# Mutations in a nanobody against OIG-4

The target was the immunoglobulin domain-containing protein OIG-4 of Caenorhabditis elegans.

Target sequence: RGGRRGGKGKGKSNLQFAQVAEFSLVQTVLSDNRSAQIITGSHFSQTYRLGYKLLIICKARGDPRPTIKWYKEGAEIQPKASIHYYEKPIENDTIWSKLEVDPATMGDQGVYACVANNPHGVMAKNFKAEYTY

Starting nanobody sequence: EVQLLESGGGEVQPGGSLRLSCAASGFSLGLGQVSWYRQAPGKQREWVSTINAGKKKFYAESVKGRFTISRDNAKNTLYLQMSSLRAEDTAVYYCATIMPYPRGTLFFFIQYWGQGTLVTVKP

Structure prediction before any mutation:
Amino acid sequence: RGGRRGGKGKGKSNLQFAQVAEFSLVQTVLSDNRSAQIITGSHFSQTYRLGYKLLIICKARGDPRPTIKWYKEGAEIQPKASIHYYEKPIENDTIWSKLEVDPATMGDQGVYACVANNPHGVMAKNFKAEYTY
Amino acid sequence: EVQLLESGGGEVQPGGSLRLSCAASGFSLGLGQVSWYRQAPGKQREWVSTINAGKKKFYAESVKGRFTISRDNAKNTLYLQMSSLRAEDTAVYYCATIMPYPRGTLFFFIQYWGQGTLVTVKP
Repeated sequence: RGGRRGGKGKGKSNLQFAQVAEFSLVQTVLSDNRSAQIITGSHFSQTYRLGYKLLIICKARGDPRPTIKWYKEGAEIQPKASIHYYEKPIENDTIWSKLEVDPATMGDQGVYACVANNPHGVMAKNFKAEYTY
Repeated sequence: EVQLLESGGGEVQPGGSLRLSCAASGFSLGLGQVSWYRQAPGKQREWVSTINAGKKKFYAESVKGRFTISRDNAKNTLYLQMSSLRAEDTAVYYCATIMPYPRGTLFFFIQYWGQGTLVTVKP
């Protein structure tokens, strides 16, 4: 590329990173396999019954071991009595995390995400939660 | 429109100090994870330091104790204070950010890169 980075034109080439796989946005620097990766997680479609539990799980690996944060509709989940977080470190490089909503109500529908993060990168996995009667 | 602009590079003697700046526009640095990388001639780009959204700082082993990353959210600027510089620190230094990029109902991230600033530590 000949010129220095301009504003609008430059951002276009990064869009491929935003569309990597249904559950990931891969952000690594060259040859960096230390980046946080979600290696297993709940299925994208999450159906729950009103008044019962909504459970969503993510497991991530990286060096250093990633942290996991949970989001709903693009925002950090606001605390409430029905929301519980569980996590378990596994070996030196892996973390398991569960978001539990109990009891789950109509307002708990929507798109959730787990975001695995370490200094070398970030990966997100999305989940769509819908209730049934 | 997102833009990252590095500055502060230059020539320095061994043992010297430089402060690199990365000014961001079109987004808030405080919302994302922001990093410095460097690439020496003929080498792969390597990670130097990260400050995450929770303000935790991380450093490559080769720079611990000599480099300090910081962020001024009011000026929307990332810094890398480098001291005790060595010939091995000669490289083009890049700042990069990883930002939330919601699209419809789905949650994604996008990465932006600066153009780089050259640091030369004389032999």

Every structure and binding effect described here was predicted by computation, not measured.

## Candidate 1: Phe58 to Tyr, Phe107 to Leu, Phe109 to Ala

In the binder's CDR2, Phe58 rested on target Pro119. In CDR3, Phe107 covered target Tyr71, Gly74, Ala113 and Val115, while Phe109 lay against Val115, Val122 and Ala124. When Tyr, Leu and Ala replaced them, predicted affinity fell sharply.

No reliable pose emerged. Shrinking two rings probably removed hydrophobic contact, but no single mutation could be blamed.

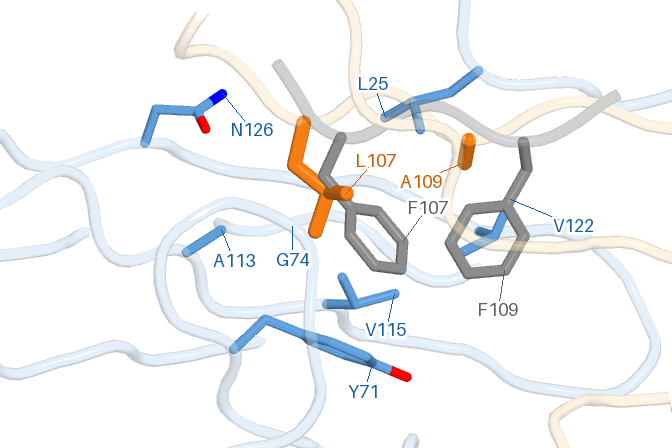
Phe107 to Leu and Phe109 to Ala near target Tyr71, Val115 and Val122, with old side chains gray, new ones orange and target residues blue. Dashes in these pictures mark polar contacts in a single prediction; the text goes by what most predictions agree on, which may be fewer bonds.

## Candidate 2: Thr105 to Glu, Phe108 to Val

Within CDR3, Thr105 touched target Val111, and Phe108 grazed target Ala21, Ser24 and Leu25. Glu and Val made a roughly equivalent predicted binder, and the parent sequence was kept.

Glu105 retained the Val111 contact and formed a salt bridge with target Lys128, while Val108 met target Gln19 and Ser24. Exposed salt bridges often barely repay the cost of displacing water, which may have applied here.

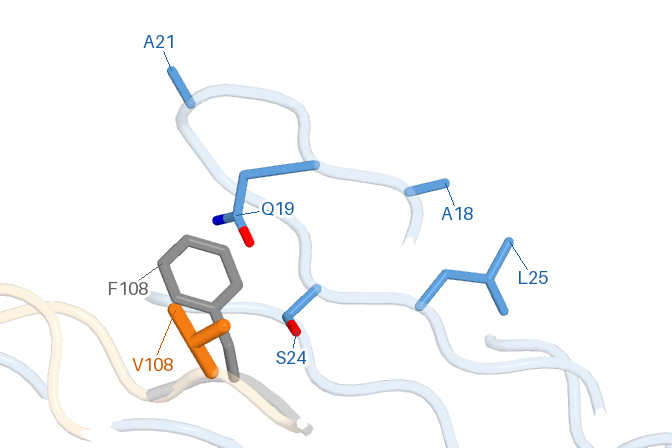
Phe108 to Val beside target Gln19, Ala21, Ser24 and Leu25.

## Candidate 3: Thr105 to Gly, Phe107 to Leu

Binder Thr105, on target Val111, became Gly, and Phe107, on the patch around target Tyr71, became Leu. This variant was predicted to bind far more tightly and became the parent sequence.

In a shifted pose, Leu107 kept target Tyr71 and Ala113 and a backbone hydrogen bond to Asn126, giving up Gly74 and Val115. Gly105 only brushed target Glu73 and Val111. A slimmer, more flexible loop perhaps settled more easily, although the contacts alone did not explain the gain.

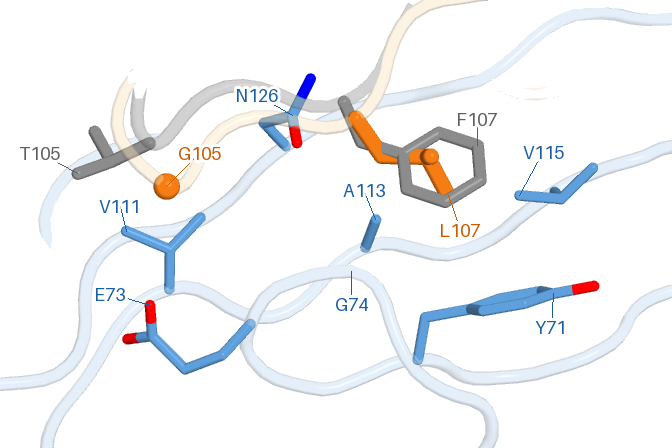
Phe107 to Leu and Thr105 to Gly among target Tyr71, Val111, Ala113 and Asn126.

## Candidate 4: Phe58 to Ile, Ile98 to Glu

Binder Phe58 lay on target Pro119, and Ile98 of CDR3 on target Gly121 and Val122. With Ile58 and Glu98, modelled binding was severely impaired.

The binder could not be placed with confidence. Burying a carboxylate against valine was a plausible cost, as was removing a flat ring from proline.

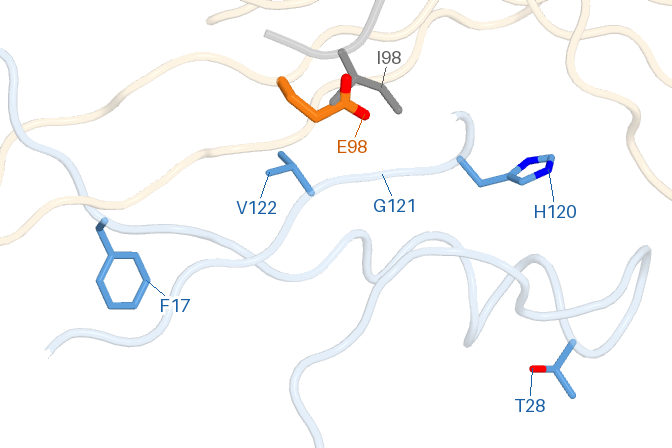
Ile98 to Glu near target His120, Gly121 and Val122.

## Candidate 5: Ile110 to Glu, Gln111 to Arg

Late in CDR3, Ile110 had no stable partner, and Gln111 skimmed target Thr28 and Val29. When Glu and Arg were introduced, computed affinity fell.

Glu110 met target Asn14 and Phe17 and hydrogen-bonded to the Ala18 backbone, while Arg111 bonded to the backbone of target His120. The altered pose also brought framework Arg45 near target Lys10, a repulsion that may have offset these gains.

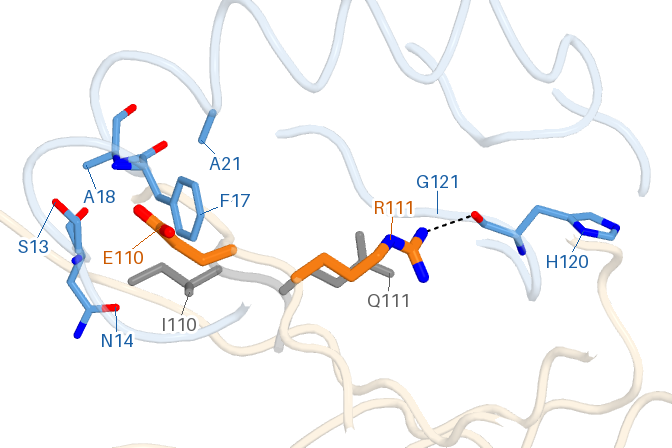
Ile110 to Glu and Gln111 to Arg near target Asn14, Phe17, Ala18 and His120, with the old binder laid onto the new pose.

## Candidate 6: Gly105 to Lys, Leu106 to Gln

Binder Gly105 lightly touched target Glu73 and Val111, and its neighbor Leu106 sat against Phe44, Val111 and Asn126. Relative to the parent sequence, Lys and Gln made a poorer predicted binder.

Lys105 leaned on target Glu73 and Val111, but Gln106 kept only Asn126, and Leu107 left target Ala113. A polar amide probably suited the Phe44 and Val111 surface less well than leucine had.

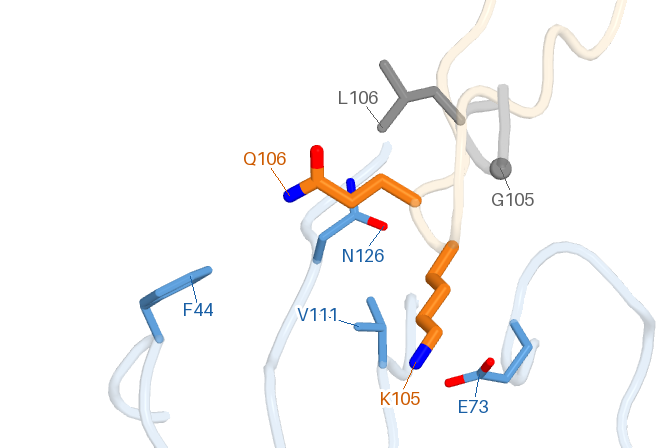
Leu106 to Gln and Gly105 to Lys beside target Phe44, Glu73, Val111 and Asn126.

## Candidate 7: Phe58 to Tyr, Phe109 to Ala

Binder Phe58, on target Pro119, gained a hydroxyl, while Phe109, on target Val115, Val122 and Ala124, lost its ring. The variant was expected to bind far less tightly than the parent sequence.

No dependable pose was found. This pair from the first candidate was thus harmful without any further mutation, with the loss of hydrophobic bulk at 109 the likelier cause.

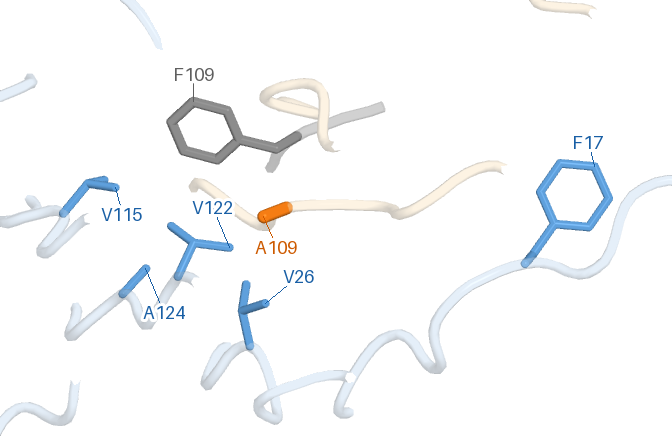
Phe109 to Ala facing target Val115, Val122 and Ala124.

## Candidate 8: Leu106 to Tyr, Ile110 to Glu

Binder Leu106 contacted target Phe44, Val111 and Asn126, whereas Ile110 held nothing consistently. With Tyr and Glu, predicted binding was improved, and both mutations were carried forward.

Tyr106 kept the same partners, plausibly covering them more fully with its ring. Glu110 only grazed the target, including Lys8 and Lys10, where its charge may have helped. As the pose moved, Gly105 gained a backbone-to-backbone hydrogen bond with target Gly74, although binder Arg45 approached the like charge of target Arg1.

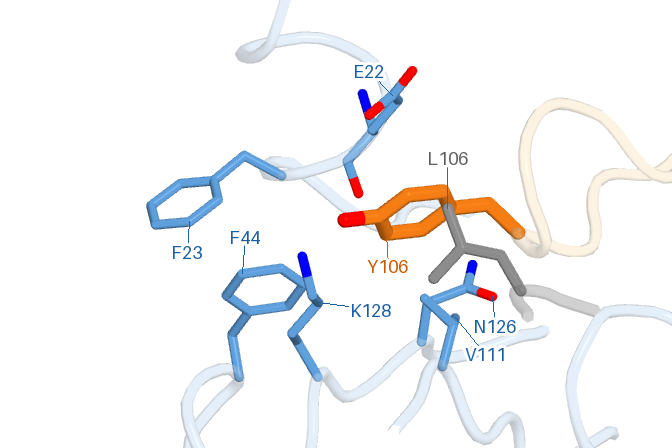
Leu106 to Tyr against target Phe44, Val111 and Asn126.

## Candidate 9: Pro102 to His, Leu107 to Asn

In CDR3, Pro102 just reached target Gly74, and Leu107 rested on target Tyr71 and Ala113. When His and Asn took their places, predicted affinity dropped steeply.

His102 settled on Gly74 and Asn107 retained leucine's partners, but Tyr106 lost target Phe44. An amide on a largely nonpolar patch probably paid a desolvation penalty despite keeping contact, although His102 could also have contributed.

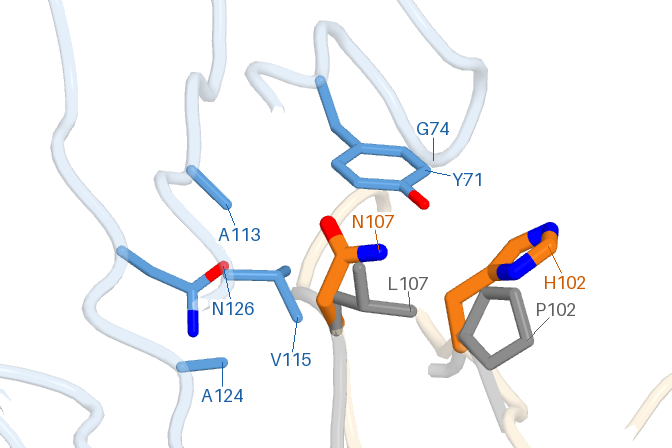
Leu107 to Asn and Pro102 to His near target Tyr71, Gly74 and Ala113.

## Candidate 10: Tyr106 to Lys, Phe109 to Thr

Binder Tyr106 covered target Phe44, Val111 and Asn126, and Phe109 covered Val115, Val122 and Ala124. Replacing them with Lys and Thr made a much poorer binder in the prediction.

Lys106 held only target Asn126. Thr109 touched target Thr28, Val122 and Met123, abandoning Val115 and Ala124. Uncovering both hydrophobic patches at once likely explained the large loss.

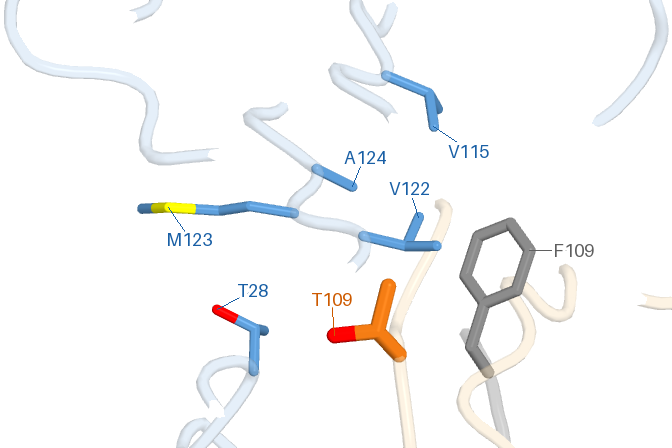
Phe109 to Thr among target Thr28, Val115, Val122, Met123 and Ala124.

## Candidate 11: Ser35 to Gly, Tyr106 to Phe, Phe109 to Thr

Ser35 of CDR1, at the edge of target Pro119, became Gly. Binder Tyr106, on the target's Phe44 patch, became Phe, and Phe109, on its Val115 patch, became Thr. Taken as a whole, the variant was predicted to bind less tightly than the parent sequence.

Gly35 made no lasting contact. Phe106 kept tyrosine's partners and added target Phe23. Thr109 hydrogen-bonded to target Thr28 but retained only Val122 of its patch, and binder Thr50 lost its bond to the target Pro119 backbone. These losses seemed likelier causes than the missing hydroxyl at 106.

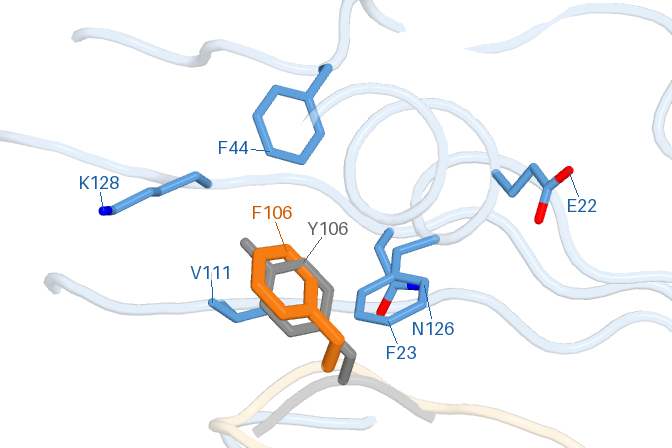
Tyr106 to Phe beside target Phe23, Phe44, Val111 and Asn126.

## Candidate 12: Lys57 to Thr, Tyr106 to Phe, Phe109 to Ala

Lys57 of CDR2 had no regular target partner, while binder Tyr106 and Phe109 occupied their hydrophobic patches. With Thr, Phe and Ala respectively, computed binding was greatly impaired.

Thr57 stayed unengaged, and Phe106 again added target Phe23. Ala109 reached target Leu25 and Val122 but not Val115 or Ala124, and binder Gln33 lost its hydrogen bond to target Asn117. A ring at 106 apparently could not compensate for a small residue at 109.

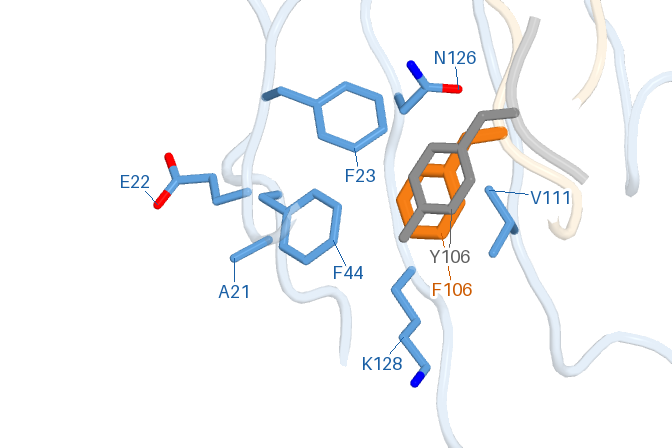
Tyr106 to Phe near target Glu22, Phe23, Phe44 and Val111.

## Candidate 13: Asn52 to Asp, Pro102 to Asn, Gln111 to Arg

Asn52 of CDR2 lacked a firm contact, binder Pro102 grazed target Gly74, and Gln111 now lay against target Leu30. When Asp, Asn and Arg went in, predicted affinity rose, and this candidate became the parent sequence.

Asn102 hydrogen-bonded to the backbone of target Glu73, and Arg111 to that of His120, while Asp52 only brushed Asn117. Binder Arg45 also moved away from target Arg1. The new bonds and reduced repulsion plausibly helped, but Arg111 had made the same bond in the weaker fifth candidate and could not take sole credit.

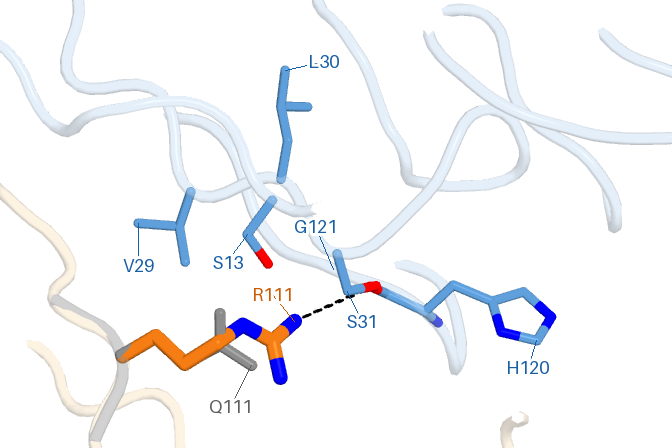
Gln111 to Arg near target Leu30 and His120, with the old binder laid onto the new pose.

## Candidate 14: Asn102 to Tyr, Gly105 to Leu, Arg111 to Tyr

Binder Asn102, Gly105 and Arg111 hydrogen-bonded to the target backbone at Glu73, Gly74 and His120, respectively. Relative to the parent sequence, Tyr, Leu and Tyr made a far poorer predicted binder.

Tyr102 bonded instead to the backbone of target Gly74, Leu105 pressed on Glu73 and Val111, and Tyr111 bonded to Gln27. Framework Trp47 lost target Pro119. The bulky replacements probably pushed the loop out of its earlier hydrogen-bonding arrangement.

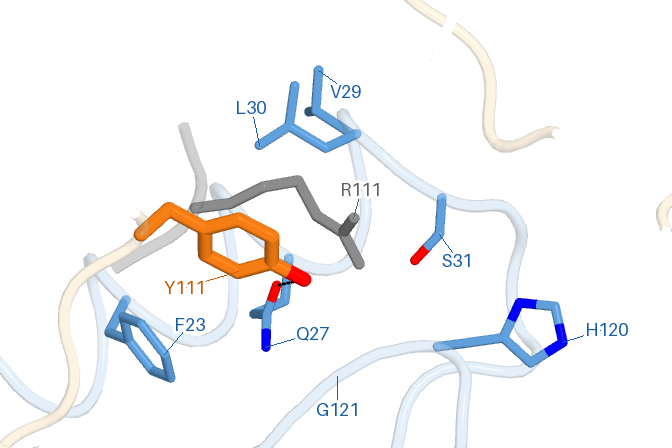
Arg111 to Tyr near target Gln27 and His120.

## Candidate 15: Phe58 to Tyr, Phe109 to Ala

This pair of mutations returned in the newer parent sequence, where Phe58 still touched target Pro119 and Phe109 still spanned Val115, Val122 and Ala124. The variant was again expected to bind less tightly.

This time a pose emerged. Tyr58 stayed on Pro119, whereas Ala109 kept only Val122 and made a backbone hydrogen bond to target Gln27. Binder Trp47 left Pro119, and Asn102 lost its bond to target Glu73. The missing ring at 109 remained the more probable cause.

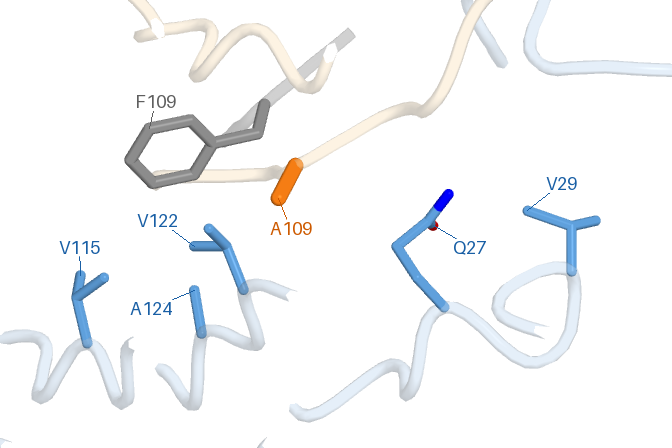
Phe109 to Ala beside target Gln27, Val115, Val122 and Ala124.

## Candidate 16: Phe58 to Met, Glu110 to His

Binder Phe58 rested on target Pro119, and Glu110 had no persistent partner. With Met and His, predicted binding was strongly impaired.

Met58 still touched Pro119, His110 met target Lys8 and Phe17, and binder Arg45 drew near target Arg5. Losing a ring against proline, or an acid near the target's basic N-terminus, could have mattered; the contacts did not settle which.

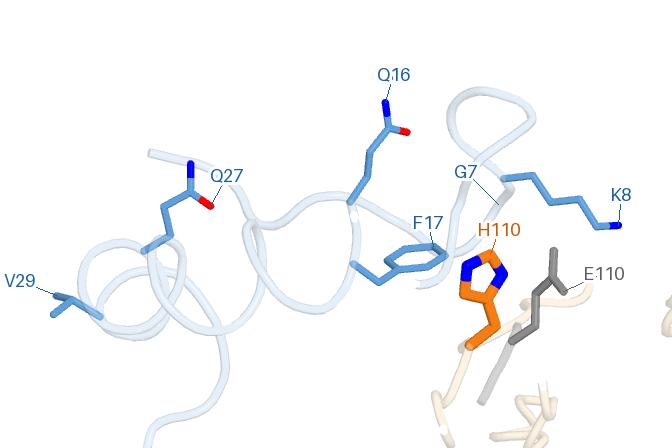
Glu110 to His near target Lys8 and Phe17.

## The resulting design

Candidate 13 was the best overall, with a confidently modelled interface and far better predicted binding than the start. It carried Asn52 to Asp, Pro102 to Asn, Thr105 to Gly, Leu106 to Tyr, Phe107 to Leu, Ile110 to Glu and Gln111 to Arg.

Final sequence: EVQLLESGGGEVQPGGSLRLSCAASGFSLGLGQVSWYRQAPGKQREWVSTIDAGKKKFYAESVKGRFTISRDNAKNTLYLQMSSLRAEDTAVYYCATIMPYNRGGYLFFERYWGQGTLVTVKP

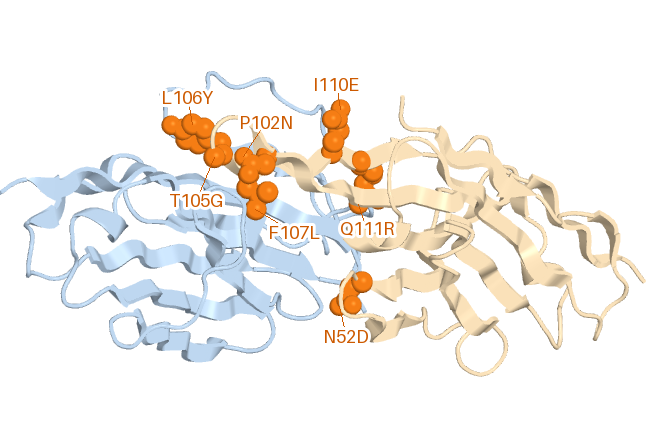
The whole final complex, with the target pale blue, the binder pale orange and side chains that differ from the start as orange spheres.

## What the target wanted from a binder

The predictions favored a hydrophobic CDR3 face against the target's strands: an aromatic at binder position 106 for Phe44 and Val111, leucine at 107 for Tyr71 and Ala113, and phenylalanine at 109 for Val115, Val122 and Ala124. Binder Ile98 added nonpolar cover on target Val122, while Trp47, Thr50 and Phe58 gathered around target Pro119.

Around this core, they favored hydrogen bonds to the target backbone, from binder Gln33, Thr50, Asn102, Gly105 and Arg111. Acids at 52 and 110 accompanied gains without making firm contacts.

The predictions disfavored candidates with small residues at 109, Gln or Lys at 106, Asn at 107, Glu at 98, large side chains replacing Gly105, or any tested replacement of Phe58. Because mutations always came in groups, these preferences remained inferences, but new contacts elsewhere repeatedly failed to make up for uncovered hydrophobic patches.